# Designing a minibinder against a Sulfurovum head decoration protein

The site on this Sulfurovum head decoration protein poses a problem of mixed chemistry. Nonpolar side chains lie among acids, bases and glycine-containing loops with accessible backbone, so a binder has to cover the greasy patches while accommodating their polar neighbors. The starting design is a 72-residue minibinder that meets the site with three helices.

Target sequence: MAQPIESVTKDRNPIVISEWRVDGNGVMAAGTYLKGSVLGKDVNGNYELTATAANAEAILLIDITVPEGLTQNAPINIGGEVAEQSLVLGGTLTIDDVKDVLRDKNIYIKKRG

Starting design: SPEEDAIVDRVVAEQAKIQAGKSIEKLEASLRAARRNVENAKGDPEGRYVVRYKKLMIETIKKLIAEKKAQQ

Modelled complex:
Amino acid sequence: MAQPIESVTKDRNPIVISEWRVDGNGVMAAGTYLKGSVLGKDVNGNYELTATAANAEAILLIDITVPEGLTQNAPINIGGEVAEQSLVLGGTLTIDDVKDVLRDKNIYIKKRG
Amino acid sequence: SPEEDAIVDRVVAEQAKIQAGKSIEKLEASLRAARRNVENAKGDPEGRYVVRYKKLMIETIKKLIAEKKAQQ
Repeated sequence: MAQPIESVTKDRNPIVISEWRVDGNGVMAAGTYLKGSVLGKDVNGNYELTATAANAEAILLIDITVPEGLTQNAPINIGGEVAEQSLVLGGTLTIDDVKDVLRDKNIYIKKRG
Repeated sequence: SPEEDAIVDRVVAEQAKIQAGKSIEKLEASLRAARRNVENAKGDPEGRYVVRYKKLMIETIKKLIAEKKAQQ
């Protein structure tokens, strides 16, 4: 049965797909980031798109550009079920590389629909 | 939207700079990961511009590999 067309287009890239979720704010290092980025802390303690699976700990909830020389707070997910298809991975990482690390931090990767 | 496309293009450019410092072996590993990430996103109409990012990363890494091989 078809849904009304107006109601299905509002969120084109849902990241958190569970009813339960734990969101917070994270300090982002300078750079340009897509929502859905799997984040880990750099040497200064600021979030970046991680290239190291062991560092994965949060999911970015917005697109953001942080100017060179600055940091900026952004909304992040730190608990919940997140859509595998929505995630953006750095370096050579795949979903399999980060799945267990994120699960240990209460972020559970699931396929959408 | 043009704004989303511009963000994607900038992220791809930033990642290309990072990838350009890698050996051919590391770039081939990056390419395998990029292809898997596109496959994981297949059939998801909700992730349109993120899918564009993932596809552009494949093309970018392929270019980097070709450039390094030409220099050998």

All structures and binding effects here are computed, and experiments would be needed to confirm them. In each round, a script edits the working design, meaning the best one so far.

## Round 1: N37L

With N37L, the variant is predicted to bind far more weakly than the starting design, which stays in place. Binder Asn37, in helix 2, hydrogen bonds to the backbone of target Leu93. Leucine is similar in size but cannot make that bond, which may be why the model finds no reliable placement for the variant.

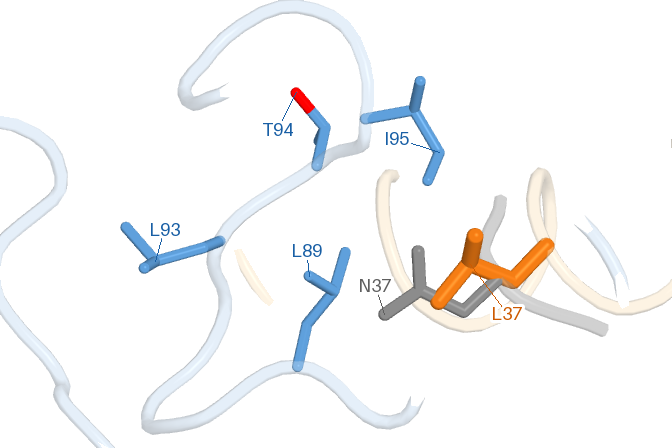
N37L beside target Leu89, Leu93, Thr94 and Ile95, with the old side chain in gray, the new one in orange and target residues in blue. Each close-up shows one of several predicted models, with close polar atoms joined by dashes; a bond that most other predictions lack is treated as absent in the text.

## Round 2: N37T and E46Q

The complex carrying N37T and E46Q is modelled as much looser than the working one, and both edits are dropped. Threonine may be too short to reach the target's Leu93 backbone. Binder Glu46, in helix 3, lies against target Arg12 and shares a backbone hydrogen bond with Asn13; glutamine removes its charge. The variant's pose is uncertain, and either edit could be responsible.

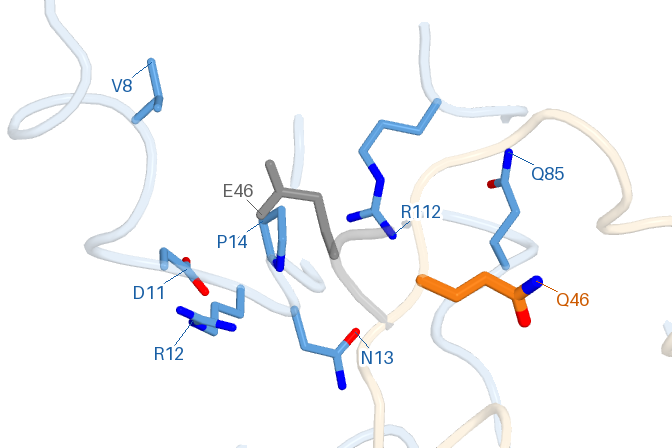
E46Q laid onto the earlier design's pose, near target Arg12, Asn13, Pro14 and Arg112.

## Round 3: S30R

S30R makes the binder far less sticky toward the target in the prediction, and serine stays. Binder Ser30, in helix 2, only grazes target Gly91 and Thr92. No dependable pose emerges with arginine, perhaps because a long, charged side chain has little room beside this loop.

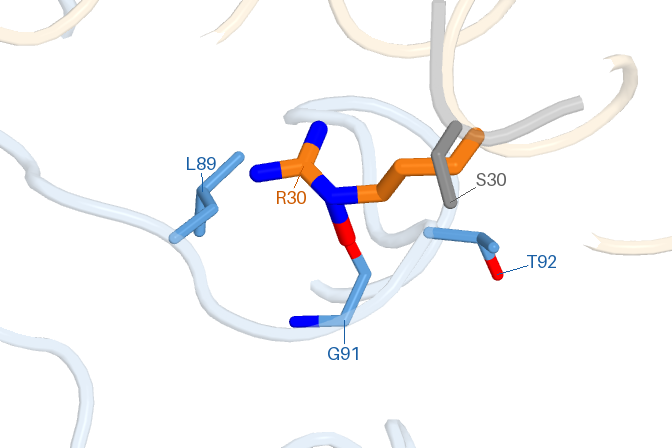
S30R near target Leu89, Gly91 and Thr92.

## Round 4: I7M, E14D and Y53F

For I7M, E14D and Y53F together, predicted affinity is higher, and this variant becomes the working design.

In binder helix 1, Ile7 touches only target Asp63, whereas the longer, flexible methionine also reaches Thr32 and Ile64. Binder Asp14 gives up the hydrogen bonds that Glu14 makes to target Thr32, along with its contact with Gly31. In helix 3, Phe53 keeps tyrosine's contacts with target Leu34 and Val88, nonpolar partners that need no hydroxyl. Better nonpolar packing plausibly outweighs the lost bonds, though no single edit can be credited.

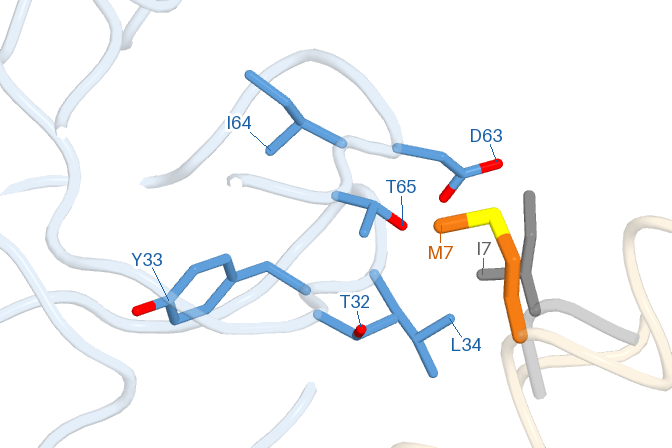
I7M among target Thr32, Leu34, Asp63 and Ile64.

## Round 5: M7W, V11T and R48I

Against the new working design, the variant with M7W, V11T and R48I is expected to bind much more weakly and is discarded. Tryptophan puts a rigid, bulky ring where methionine fits. Threonine adds a hydroxyl where binder Val11, in helix 1, rests against target Thr32, Tyr33 and Leu34. Binder Arg48, in helix 3, merely brushes target Arg12. Crowding or misplaced polarity could explain the loss, but there is no trustworthy pose to check.

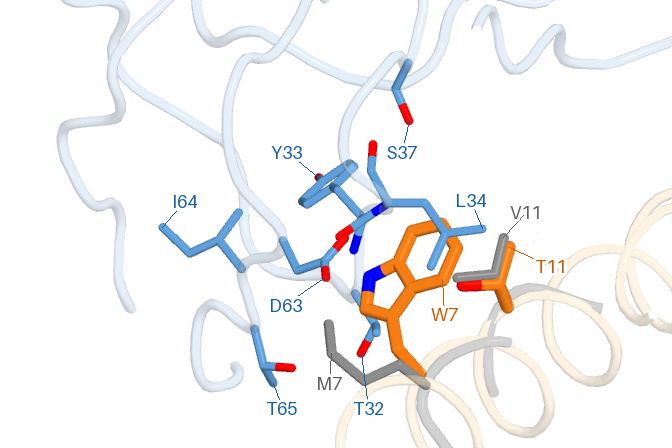
M7W and V11T laid onto the earlier design's pose, near target Thr32, Tyr33, Leu34 and Asp63.

## Round 6: K54L

The K54L complex is predicted to hold far less tightly, so lysine remains. Binder Lys54, in helix 3, hydrogen bonds to the backbone of target Gln85 and Leu87. The leucine variant cannot be placed with confidence, and a purely nonpolar side chain may be a poor neighbor for those backbone groups.

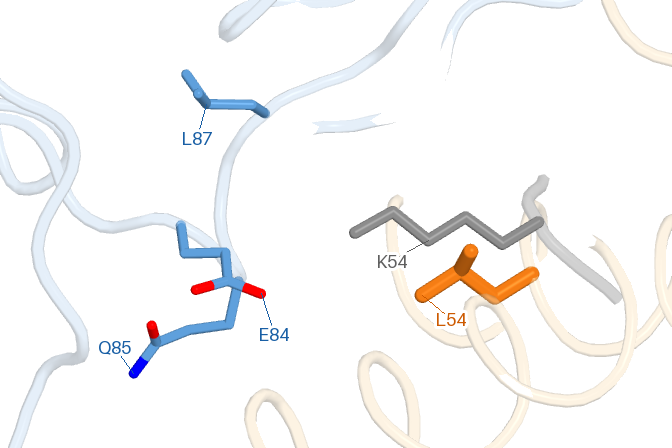
K54L beside target Glu84, Gln85 and Leu87.

## Round 7: M7I and R36M

M7I and R36M leave the binder less sticky in the model, and neither is kept. Isoleucine retains contact with target Asp63 but loses Thr32 and Ile64. In helix 2, methionine lies against target Thr94 but cannot replace the salt bridge from binder Arg36 to target Asp96. Binder Val8 and Val50 also lose touch with target Leu34 and Val88, respectively. Both edits give something up, so the cost cannot be divided between them.

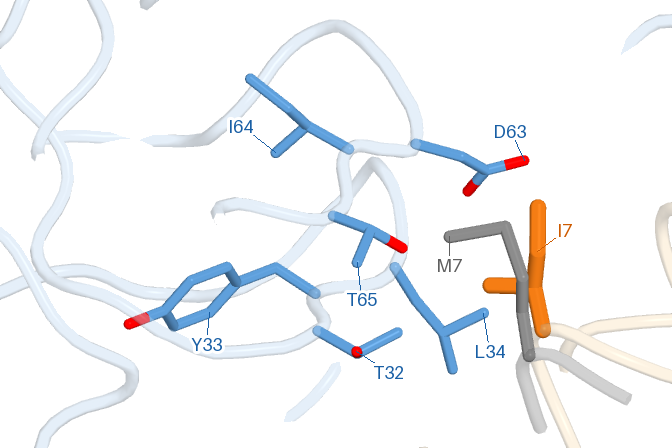
M7I near target Thr32, Asp63 and Ile64.

## Round 8: K22L and K54E

With K22L and K54E, computed affinity is far lower, and the working design stands. Binder Lys22, in a loop, skims target Gly91 and Thr92, while leucine makes no lasting contact. Glu54 also finds no stable partner, and binder Val50 leaves target Val88. An acid at position 54 could be repelled by backbone carbonyls and target Glu84, although K22L may contribute to the loss.

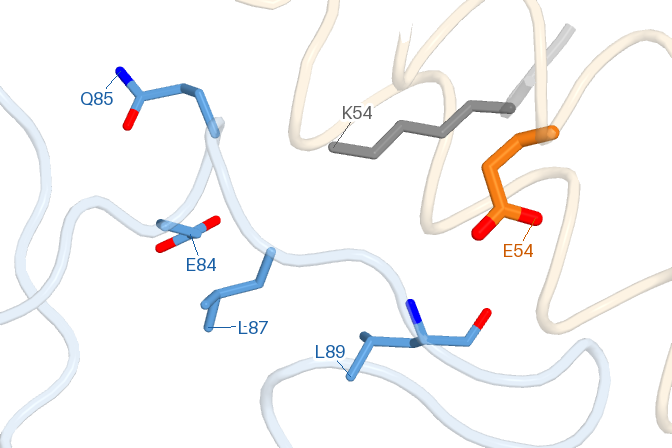
K54E near target Glu84, Gln85, Leu87 and Leu89.

## Round 9: K54Q

The K54Q variant is predicted to bind more tightly and takes over as the working design. Glutamine only brushes target Leu89, so lysine's backbone hydrogen bonds appear dispensable.

The gains lie elsewhere. Binder Tyr49, in helix 3, trades its hydrogen bond to target Asp63 for bonds to the backbone of Lys35 and Ser86. Binder Asp44, in a loop, settles against target Arg112, while binder Val50 loses target Val88. Taken with the leucine and glutamate variants, this suggests that a neutral, polar side chain suits position 54, perhaps by letting the helix seat differently.

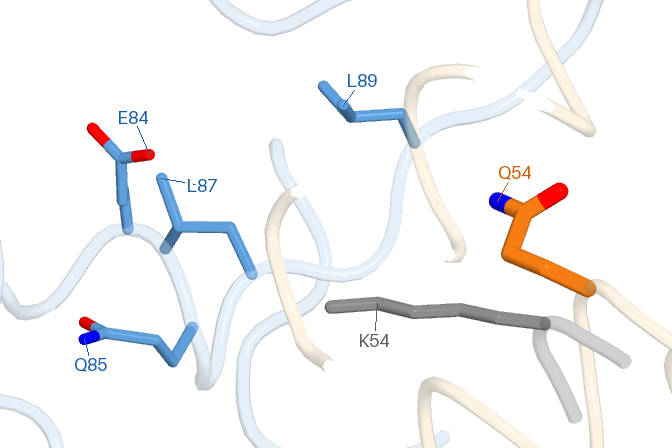
K54Q near target Gln85, Leu87 and Leu89.

## Round 10: R10M and A41H

The complex with R10M and A41H is modelled as far weaker, and the pair is set aside. In helix 1, methionine keeps arginine's contact with target Thr32. In helix 2, binder Ala41 rests against target Gln85; histidine adds packing and a hydrogen bond to Glu84. Binder Glu46 gains a salt bridge to target Arg112, but binder Met7 loses target Ile64 and binder Asp44 loses its packing against Arg112. These mixed changes do not explain so large a drop.

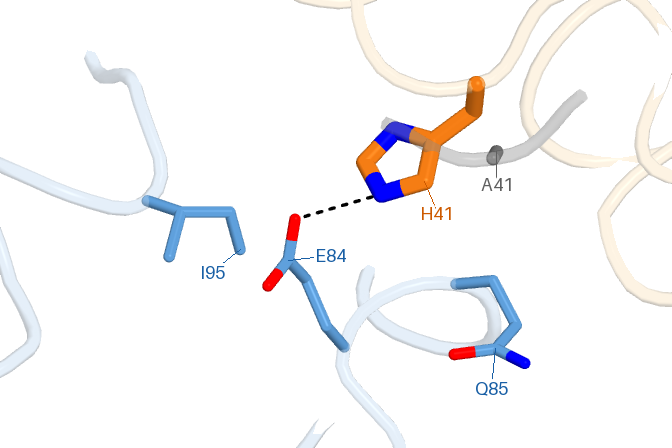
A41H beside target Glu84, Gln85 and Ile95.

## Round 11: R10Q and A41N

R10Q and A41N make the binder much less sticky by prediction, and neither is retained. Glutamine removes a charge beside target Thr32, and asparagine adds bulk against target Gln85. The pose is unresolved. Both variants that enlarge binder Ala41 fare badly, hinting at limited room, but both also alter position 10.

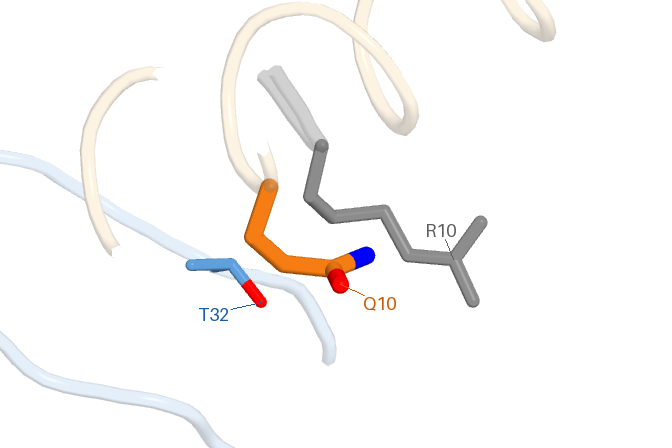
R10Q beside target Thr32.

## Round 12: E4L, M7I and N40Q

Expected affinity with E4L, M7I and N40Q is much lower, so the working design is unchanged. Leucine removes a likely repulsion between binder Glu4, in helix 1, and target Asp63, yet makes little contact itself. Binder Ile7 touches target Leu34 and Asp63 but loses Thr32 and Ile64. In helix 2, Gln40 meets target Ile95 more firmly than Asn40 does. Binder Tyr49 loses its bond to the target's Ser86 backbone. Any benefit from relieving the repulsion seems outweighed.

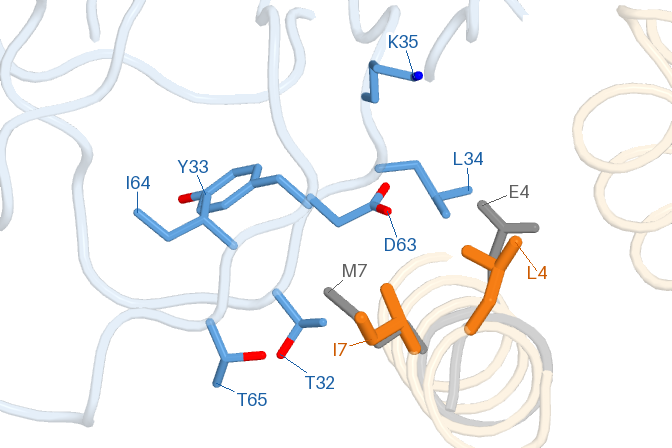
M7I and E4L near target Thr32, Leu34, Asp63 and Ile64.

## Round 13: A33L and R36A

The variant with A33L and R36A is computed to bind far more weakly and goes no further. Binder Ala33, in helix 2, sits against target Thr92, where leucine may be too large. Alanine at position 36 can neither cover target Thr94 nor pair with Asp96. Either change could account for the lack of a convincing pose.

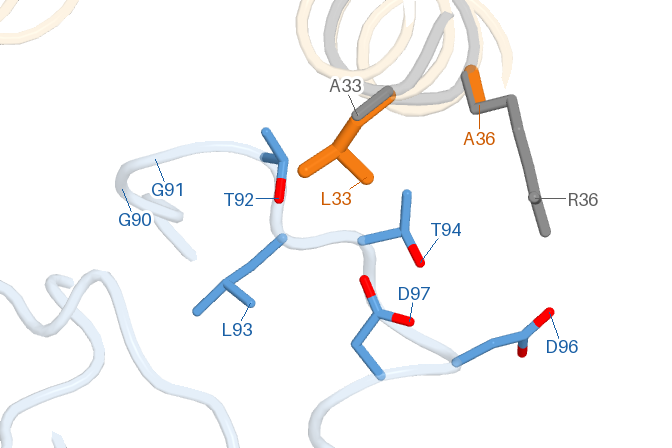
A33L and R36A laid onto the earlier design's pose, near target Thr92, Thr94 and Asp96.

## Round 14: R36H

The R36H complex is predicted to be less tight, and arginine stays. Histidine preserves contact with target Thr94 but loses the salt bridge to Asp96, and binder Val50 slips off target Leu87. This lone edit suggests that arginine's reach and charge matter, consistent with the methionine and alanine variants.

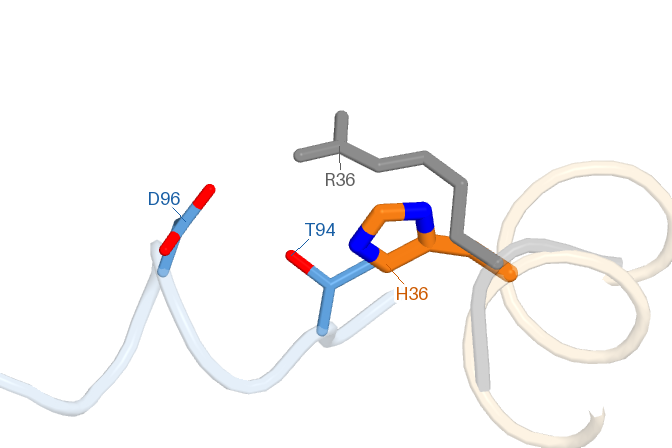
R36H beside target Thr94 and Asp96.

## Round 15: R10Q and Y49R

R10Q and Y49R make the binder stickier in the model, and both enter the working design. Binder Gln10 keeps the contact with target Thr32. Binder Arg49 forms a salt bridge with target Asp63, giving up tyrosine's packing against Leu34 and Lys35 and its backbone hydrogen bonds. It also brings positive charge close to target Lys35.

Elsewhere, binder Glu4 no longer sits close to target Asp63, while binder Asp44 and Val50 lose packing against target Arg112 and Leu87, respectively. Better charge pairing around Asp63 is a plausible explanation, though neither edit is tested alone. Since R10Q is tolerated here, A41N becomes the likelier culprit in round 11.

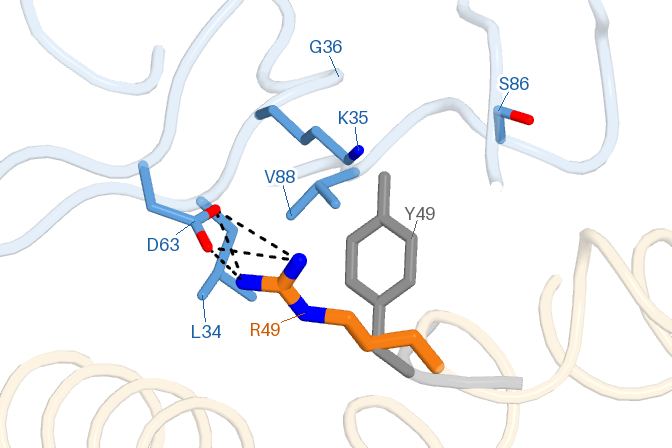
Y49R among target Leu34, Lys35, Asp63 and Ser86.

## Round 16: N37L and V50W

Predicted affinity with N37L and V50W is far lower, and both are rejected. Leucine again removes the side chain that bonds to the target's Leu93 backbone. Tryptophan adds considerable bulk where binder Val50, in helix 3, meets target Ser86. No credible pose results, but N37L is damaging alone in round 1, so this says little about tryptophan.

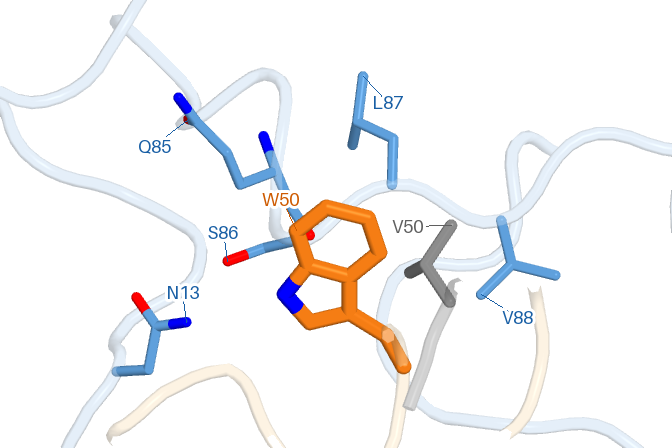
V50W near target Gln85, Ser86, Leu87 and Val88.

## Round 17: A29S

The A29S variant and the working design are expected to bind about equally, and alanine is kept. Either residue at this helix 2 position only grazes target Thr92, so the added hydroxyl seems to find no useful partner.

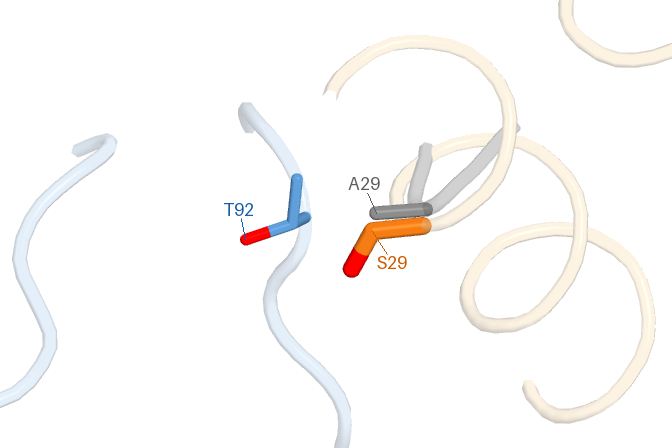
A29S beside target Thr92.

## Round 18: V8D, N37F and D44E

The complex with V8D, N37F and D44E is modelled as much weaker, and none is carried forward. Aspartate puts a charge where binder Val8, in helix 1, meets nonpolar target Leu34. Phenylalanine cannot hydrogen bond to the target's Leu93 backbone. Glutamate lengthens binder Asp44, which lies against target Gln85 and pairs with Arg112. With the pose uncertain, each is a possible cause.

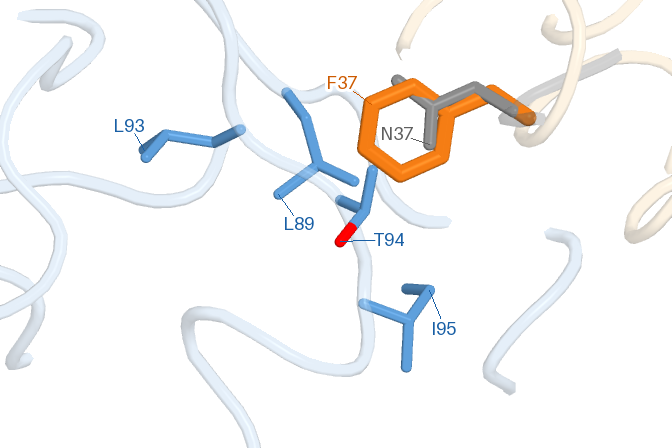
N37F laid onto the earlier design's pose, near target Leu89, Leu93, Thr94 and Ile95.

## Round 19: Q15V

Q15V leaves the binder far less sticky in the prediction, so glutamine remains. Binder Gln15, in helix 1, lightly touches target Leu49, Gly90 and Gly91, while valine holds no consistent contact. Binder Val11 and Phe53 actually gain contacts with target Tyr33 and Leu34, respectively. The contacts leave the size of the loss unexplained, though valine's poor helix-forming tendency may contribute.

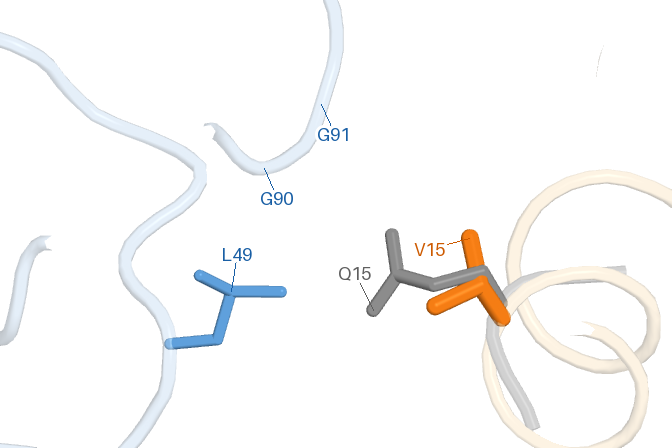
Q15V near target Leu49, Gly90 and Gly91.

## What this target wants from a binder

The best design is the one from round 15, carrying I7M, R10Q, E14D, Y49R, Y53F and K54Q. It is predicted to bind far better than the starting design, and its interface is modelled with confidence.

Final design: SPEEDAMVDQVVADQAKIQAGKSIEKLEASLRAARRNVENAKGDPEGRRVVRFQKLMIETIKKLIAEKKAQQ

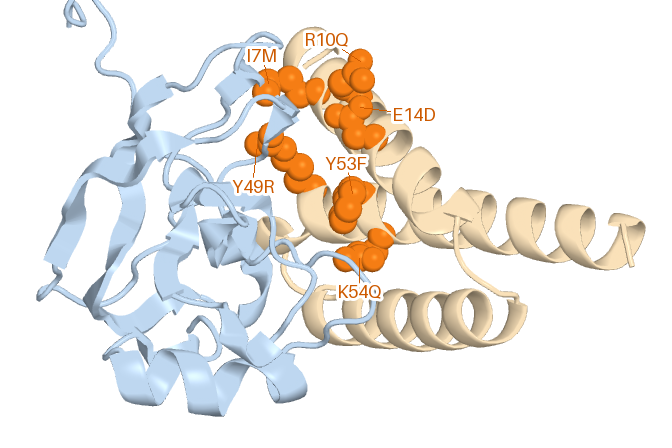
The final complex, with the target in pale blue, the binder in pale orange and side chains that differ from the start as orange spheres.

The predictions favor nonpolar cover from binder helices 1 and 3: flexible Met7 against target Asp63 and Ile64, compact Val8 and Val11 around target Leu34, and aromatic Phe53 against target Val88. Binder Gln10 and Val50 add contacts with target Thr32 and Ser86, respectively. Support for these choices comes from combined edits and modelled contacts.

Among polar positions, they favor binder Asn37 for its hydrogen bond to the target's Leu93 backbone, and neutral glutamine at 54. Charges appear most useful opposite a partner, with binder Arg49 facing target Asp63 and binder Asp44 facing target Arg112. Binder Arg36 is also preferred. It covers target Thr94 and pairs with Asp96 in earlier models, although that bridge is not evident in the final one.

The predictions argue against replacing binder Asn37, against leucine or probably an acid at 54, and against arginine at 30 or valine at 15, even though the original residues at those last two positions make only light contact. More tentatively, they favor keeping binder Ala33 and Ala41 small and keeping polar groups out of positions 8 and 11.